# Redesigning a minibinder for a competence/damage-inducible protein

The target is a competence/damage-inducible protein from an Erysipelotrichaceae bacterium, and the sequence shown may be one domain of it. Its site comprises a strand with neighbouring helices and loops.

Target sequence: MEHLIKVLQEKKLTLSLCESFTGGLMASELCKTPGASNVFLGSIVAYSKQAKIDVVHVEPSLIEQFGMISPLVVKDMAEKTRILFHSDFCIAFSGNAGPDATEGKPVGLWYGALTSEHKTLIFSGISNMNRNALRTAAVEKGVKILMEELRNNDEWLINR

Starting 63-residue binder: MKIKEFEEILKKIFKEMENPFNLLLEVIEKYAEEFPIIAIIVTKSKLSIFFEDGSIIEVDRKQ

Backbone model:
Amino acid sequence: MEHLIKVLQEKKLTLSLCESFTGGLMASELCKTPGASNVFLGSIVAYSKQAKIDVVHVEPSLIEQFGMISPLVVKDMAEKTRILFHSDFCIAFSGNAGPDATEGKPVGLWYGALTSEHKTLIFSGISNMNRNALRTAAVEKGVKILMEELRNNDEWLINR
Amino acid sequence: MKIKEFEEILKKIFKEMENPFNLLLEVIEKYAEEFPIIAIIVTKSKLSIFFEDGSIIEVDRKQ
């Protein structure tokens, strides 16, 4: 996590988050680094369908058609939150840590999105890990995806 | 515990701690059955908490 913060600081890029099943874990990990608030602009933790609609402003029809645990809803979560915070990047997560299956989808399924002004990348995972391990795995993958995009700075600089 | 006491706890954590987010989340989860929260928004300067009944608590860190 310290490495991500350092790279964002060096490149003068900002990040926001929209978490659901991860419960604020990524925001919490980012905030452990001194000076994180210069690049980490803020987070929304949206626990319910209603919060995704009323607080994040996810399009209700996406939830109705695809469910909260879906590529399109997590994409909308990321895009709406990036605009709200005016950040360069946003990462969002939505998934099911259990104990019960929901929306006809397996326990342990989750989606993430990394978005910027120019594009959105969708990523996902599925595992029968316990709740905390699943949350940690999702956050680690989100960090890895963002670090990979930051290494390819030519694409972001060209498309600014 | 009453909602006002819960609010004062969250305000104290947010205003007084350099890195309040971990403790905020712990307290919110500990009392989730008593105080059902549907969302939170956290920035450097502001905490917003959205309750299931539609009520909202807002806390400014400083300024």

Nothing here is measured: every structure and every effect on binding is a model's prediction. Each candidate makes changes to the incumbent, the best binder so far, and is compared with it.

## Candidate 1: p.Phe21Tyr + p.Ala39Asn

In the binder's second helix, Phe21 rests against target Gly24, Ala27 and Ser28. In its first strand, Ala39 touches target Val55. Is binding preserved?

Prediction: No, it is greatly reduced. The model cannot place the binder reliably. Both changes add polar groups at nonpolar contacts, which may be costly.

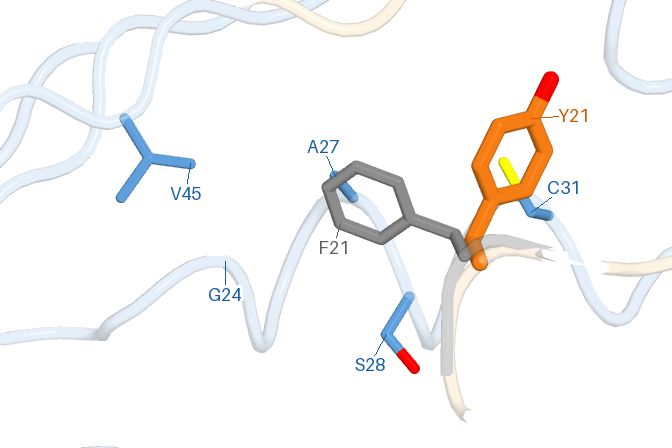
p.Phe21Tyr overlaid on the incumbent's pose near target Gly24, Ala27 and Ser28, with the old side chain gray, the new orange and target residues blue. These views use one predicted model apiece and draw its polar contacts as dashes; a bond that most other predictions lack is treated as absent in the text.

## Candidate 2: p.Asn19Asp + p.Asn22Phe

Loop residue Asn19 grazes target Cys31, while helical Asn22 hydrogen-bonds to target Ser28. Would I regret ordering this pair?

Prediction: Probably; binding gets much worse. No dependable arrangement emerges. Phenylalanine is bulky and lacks asparagine's hydrogen-bonding side chain, though the new charge could also matter.

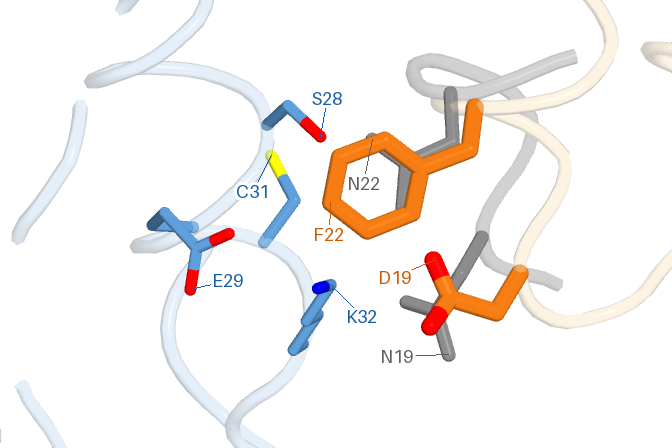
p.Asn19Asp + p.Asn22Phe overlaid on the incumbent's pose near target Ser28, Cys31 and Lys32.

## Candidate 3: p.Ala32Leu + p.Glu52Arg

Neither helical Ala32 nor loop residue Glu52 touches the target consistently. Does this candidate bind worse than the incumbent?

Prediction: No, it binds better, and both changes carry forward. Leu32 reaches target Tyr47, Arg52 forms a backbone hydrogen bond with target Gln50, and binder Glu29 gains a salt bridge to target Arg135. Covering tyrosine's ring with a longer hydrophobic side chain plausibly helps, but neither change is isolated.

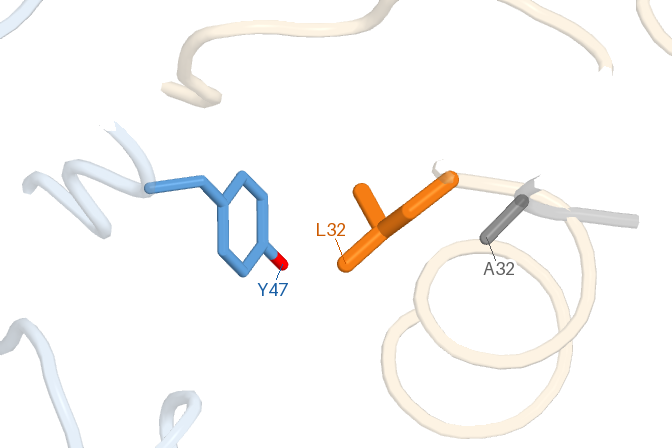
p.Ala32Leu beside target Tyr47.

## Candidate 4: p.Phe21Tyr + p.Val42Ile

Phe21 now lies against target Cys31 and Phe40, and strand residue Val42 pairs its backbone with target Ser43. Is binding preserved?

Prediction: Yes, essentially, and the incumbent stays. Tyr21 keeps those contacts and adds target Ala27, while Ile42 retains the pairing. Tyrosine seems tolerable here, casting suspicion on Asn39 in candidate 1.

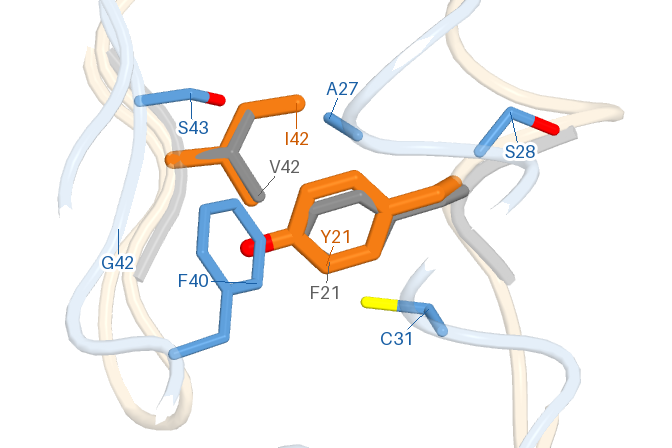
p.Phe21Tyr + p.Val42Ile near target Ala27, Cys31, Phe40 and Ser43.

## Candidate 5: p.Asn19Asp + p.Phe21Leu

Asn19 skims target Cys31, which Phe21 contacts along with target Phe40. Would I regret this order?

Prediction: Probably; binding drops sharply. The binder's position becomes uncertain. Leucine may fill the space less well than a ring, but Asp19 also appeared in candidate 2.

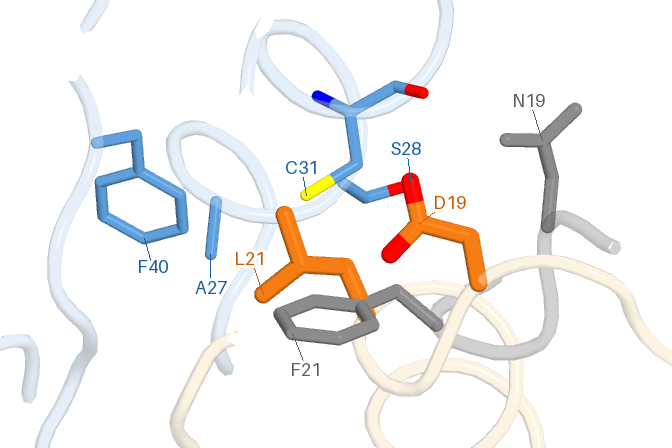
p.Asn19Asp + p.Phe21Leu overlaid on the incumbent's pose near target Cys31 and Phe40.

## Candidate 6: p.Glu29Asp + p.Phe50Asn

Helical Glu29 forms a salt bridge with target Arg135, and Phe50, in the second strand, leans on target Val55. Is this a worse binder?

Prediction: Yes, far worse. Asp29 keeps the bridge, but Asn50 hardly reaches target Val55, and binder Ala39 loses it. Uncovering this hydrophobic spot is the likelier cause.

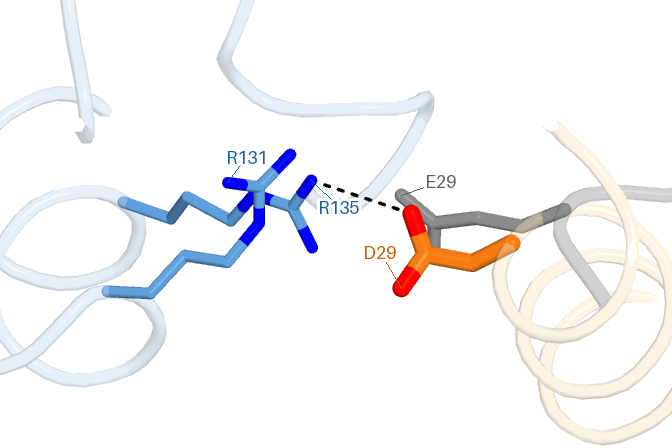
p.Glu29Asp near target Arg131 and Arg135.

## Candidate 7: p.Glu29Asp + p.Ala39Gly

Glu29 pairs with target Arg135, and Ala39 touches target Val55. Does binding survive these shorter residues?

Prediction: No, it is greatly reduced. This time the bridge disappears, Gly39 only brushes the target, and other binder residues lose target Ser28, Val45 and Tyr47. Glycine's flexibility may loosen the strand, while aspartate has less reach.

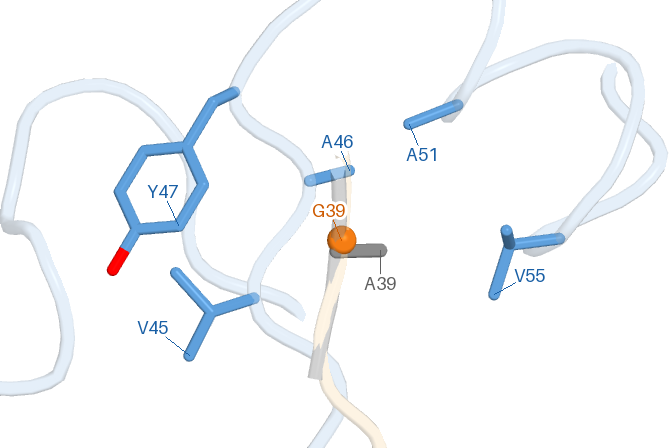
p.Ala39Gly near target Val45, Ala46, Tyr47, Ala51 and Val55.

## Candidate 8: p.Leu25His + p.Ile41Asn

Helical Leu25 covers target Gly24, while strand residue Ile41 meets target Ile44 and Val55. Would I regret ordering these?

Prediction: Probably; binding gets much worse. The model finds no convincing complex. Both replacements are polar, and burying them without hydrogen-bond partners is probably unfavorable.

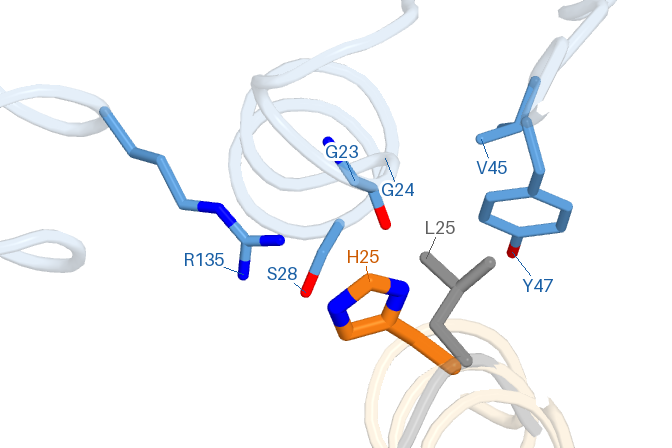
p.Leu25His overlaid on the incumbent's pose near target Gly23, Gly24 and Val45.

## Candidate 9: p.Ile38Thr + p.Ala39Trp

Strand residue Ile38 pairs its backbone with target Tyr47 and touches target Gln50 and Ala51. Ala39 meets target Val55. Is binding worse than the incumbent's?

Prediction: Yes, much worse. No trustworthy placement results. Tryptophan may be too large for alanine's space, and threonine offers less hydrophobic surface.

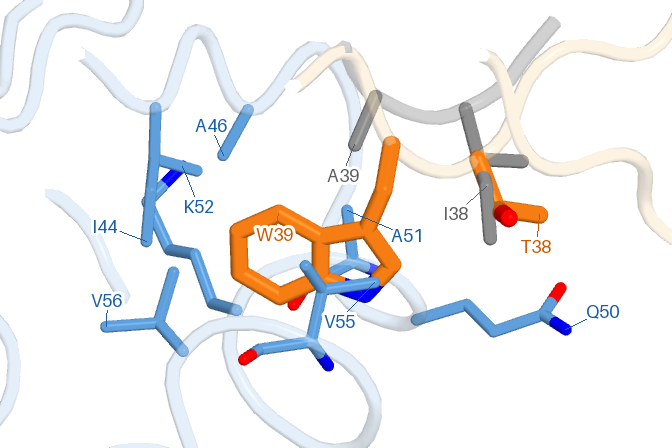
p.Ile38Thr + p.Ala39Trp overlaid on the incumbent's pose near target Gln50, Ala51 and Val55.

## Candidate 10: p.Leu32Val + p.Ile40Leu

Leu32 rests on target Tyr47. Strand residue Ile40 meets target Val45 through backbone hydrogen bonding and side-chain contact. Is binding preserved?

Prediction: No, it is reduced. Leu40 keeps its partner and adds target Tyr47, but Val32 loses touch with the target. Valine, like the original alanine, appears too short.

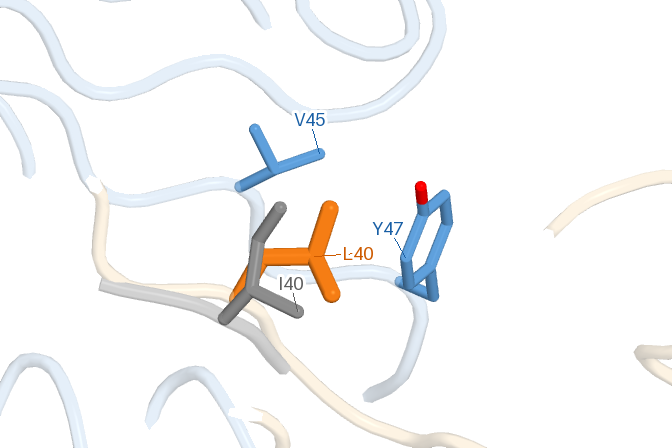
p.Ile40Leu beside target Val45 and Tyr47.

## Candidate 11: p.Ile38Arg + p.Ile40Phe

Ile38 and Ile40 pair with the backbones of target Tyr47 and Val45, and Ile38 touches target Gln50 and Ala51. Is this an order I'd regret?

Prediction: Probably; binding gets worse. Both pairings persist, Arg38 gains a salt bridge to target Asp54, and Phe40 reaches target Tyr47. However, Arg38 loses target Gln50 and binder Ala39 shifts off target Val55, suggesting that the added bulk disturbs the fit.

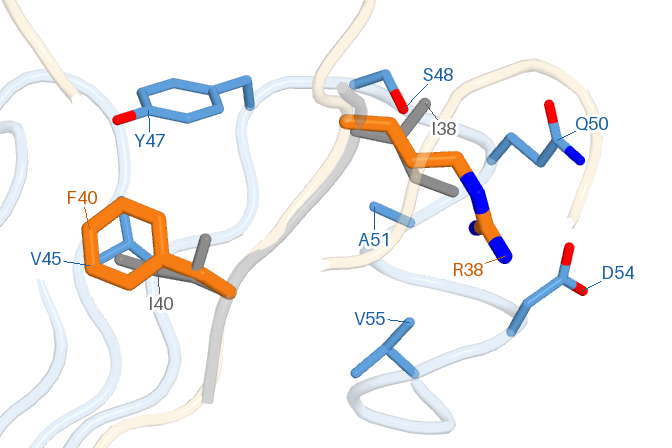
p.Ile38Arg + p.Ile40Phe near target Val45, Tyr47 and Asp54.

## Candidate 12: p.Glu29Gln + p.Ile37Val

Glu29 bridges to target Arg135, and loop residue Ile37 lies against target Tyr47. Does this candidate bind less well?

Prediction: Yes, it is worse. Neutral Gln29 makes no lasting target contact. Val37 still touches the tyrosine, but binder Leu32 no longer does. Either loss could be responsible.

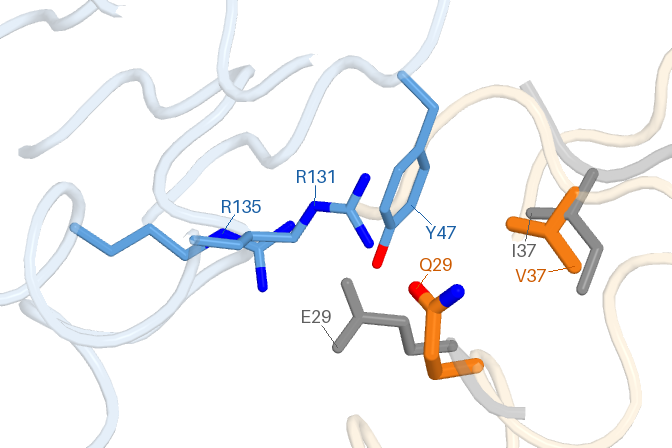
p.Glu29Gln + p.Ile37Val near target Tyr47, Arg131 and Arg135.

## Candidate 13: p.Asn22Gly + p.Ile40Ala

Asn22 hydrogen-bonds to target Ser28, and Ile40 both touches and pairs with target Val45. Is binding preserved?

Prediction: Preserved and improved, so both changes carry forward. Gly22 bonds to target Ser28 through its backbone, and Ala40 keeps the strand pairing without the side-chain contact. Smaller residues may let the binder settle closer, consistent with the setbacks involving bulky ones at both positions.

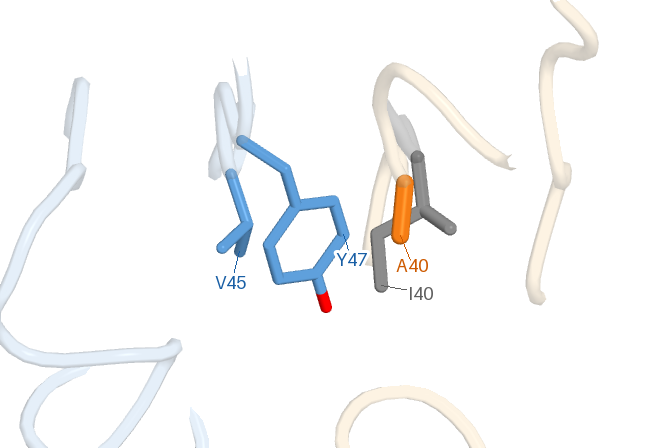
p.Ile40Ala beside target Val45 and Tyr47.

## Candidate 14: p.Phe21Asn + p.Arg52Ala

Phe21 now contacts target Ser28 and Cys31, and Arg52 has its backbone hydrogen bond with target Gln50. Would I regret ordering this?

Prediction: Probably; binding weakens. Ala52 keeps that bond, whereas Asn21 retains only target Cys31. The missing aromatic ring is the more likely explanation.

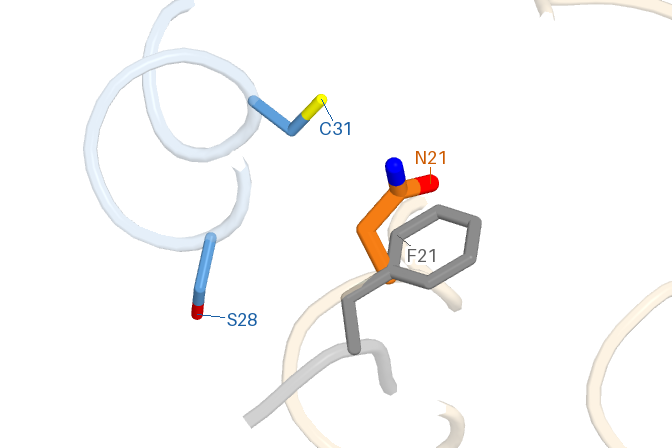
p.Phe21Asn beside target Ser28 and Cys31.

## Candidate 15: p.Ile38Leu + p.Val42Ala

Ile38 and Val42 pair with the backbones of target Tyr47 and Ser43, and Ile38 also touches target Gln50 and Ala51. Is binding worse?

Prediction: Yes, far worse. The modelled docking becomes unreliable. Both changes remove beta-branched residues, which favor strands, so the pairing edge may be less stable.

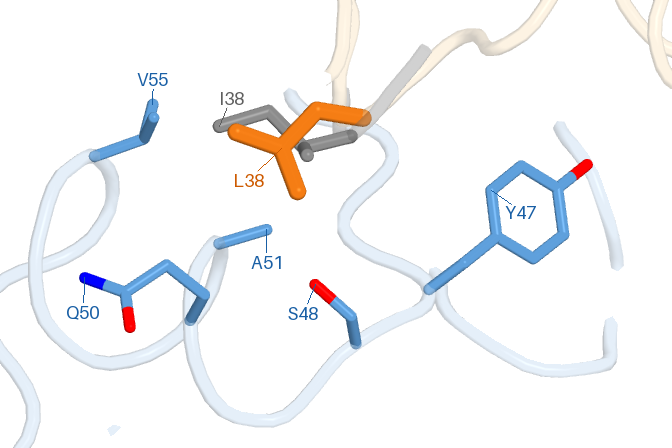
p.Ile38Leu near target Tyr47, Gln50 and Ala51.

## Candidate 16: p.Asn19His + p.Leu25Ile

Asn19 now sits against target Lys32, and Leu25 against target Gly24. Is binding maintained?

Prediction: No, it is reduced. Both contacts remain, and His19 adds a hydrogen bond to the backbone of target Cys31. The contacts do not explain the decline.

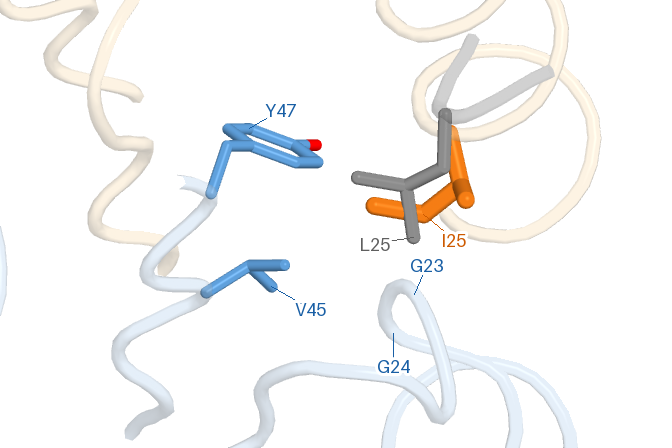
p.Leu25Ile near target Gly23, Gly24, Val45 and Tyr47.

## Candidate 17: p.Gly22Ala + p.Lys44Pro

Gly22 has a backbone hydrogen bond to target Ser28, and loop residue Lys44 touches target Ser37. Would I regret this pair?

Prediction: No, it improves binding, and both changes carry forward. Ala22 keeps the bond, while Pro44 contacts target Cys31 and Phe40 as well as Ser37. Alanine may steady the helix, and proline's rigid, nonpolar ring may suit this patch.

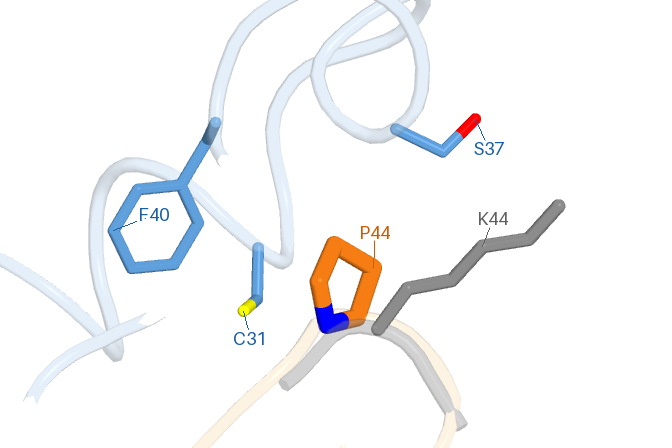
p.Lys44Pro beside target Cys31, Ser37 and Phe40.

## Candidate 18: p.Ala39Phe + p.Arg52Gln

Ala39 now lightly brushes target Val45, Ala46, Tyr47, Ala51 and Val55, while Arg52 grazes target Gln50. Is this a worse binder?

Prediction: Yes, much worse. The model settles on no clear binding mode. Ala39's light contacts may mark a tight enclosure with no room for a ring.

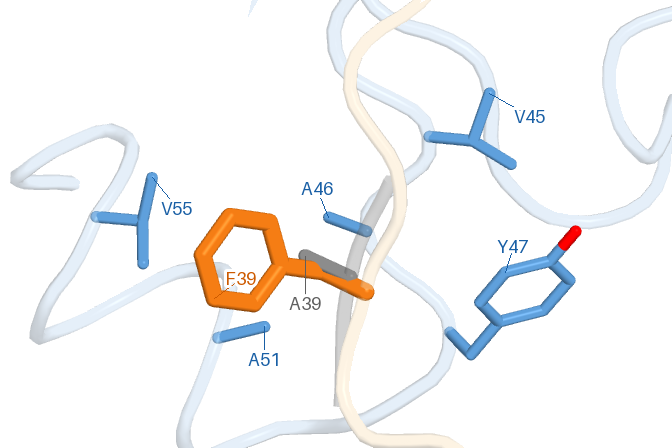
p.Ala39Phe near target Val45, Ala46, Tyr47, Ala51 and Val55.

## Candidate 19: p.Asn19Gly + p.Ile28Glu

Asn19 touches target Lys32, and helical Ile28 rests on target Tyr47. Is binding preserved?

Prediction: No, it is greatly reduced. The binder cannot be positioned with confidence. Glutamate probably fits poorly in the hydrophobic cluster around the tyrosine, and glycine may loosen the loop.

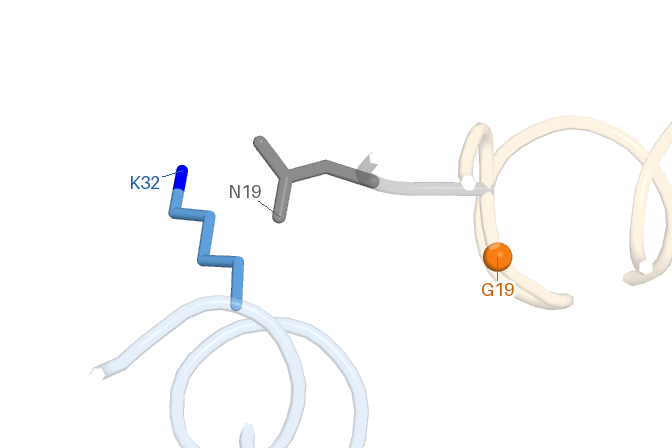
p.Asn19Gly overlaid on the incumbent's pose near target Lys32.

## The resulting design

Candidate 17 is the best overall, with a confidently modelled interface and far better predicted binding than the start. It carries p.Asn22Ala + p.Ala32Leu + p.Ile40Ala + p.Lys44Pro + p.Glu52Arg.

Final sequence: MKIKEFEEILKKIFKEMENPFALLLEVIEKYLEEFPIIAAIVTPSKLSIFFRDGSIIEVDRKQ

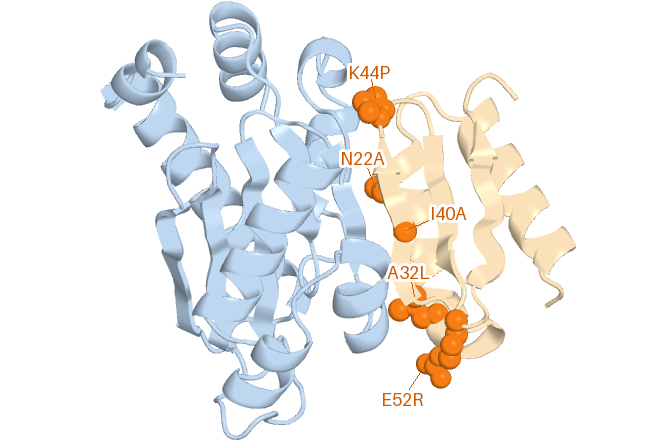
The final complex, with the target pale blue, the binder pale orange and side chains that differ from the start as orange spheres.

## What this target wants

Changes came in pairs, so preferences at single positions are inferences.

The predictions favor a binder strand whose positions 38, 40 and 42 pair backbones with target Tyr47, Val45 and Ser43. Beta-branched residues suit 38 and 42, alanine suits 39 and 40, and hydrophobic Ile41 covers target Ile44.

They also favor hydrophobic binder residues at 28, 32 and 37 around target Tyr47, with leucine's reach at 32. The binder's helix does best with an aromatic ring at 21 by target Cys31, a small residue at 22 by target Ser28, leucine at 25 over target Gly24, and glutamate at 29 facing target Arg131 and Arg135. In its loops, Pro44 fits against target Cys31, Ser37 and Phe40, and no candidate replacing Asn19 matches its incumbent.

The predictions argue against bulk at binder positions 22, 39 and 40, glycine or asparagine at 39, shortening or neutralizing Glu29, and polar replacements for Leu25, Ile28, Ile41 or Phe50. An extra salt bridge or hydrogen bond does not by itself ensure better predicted binding.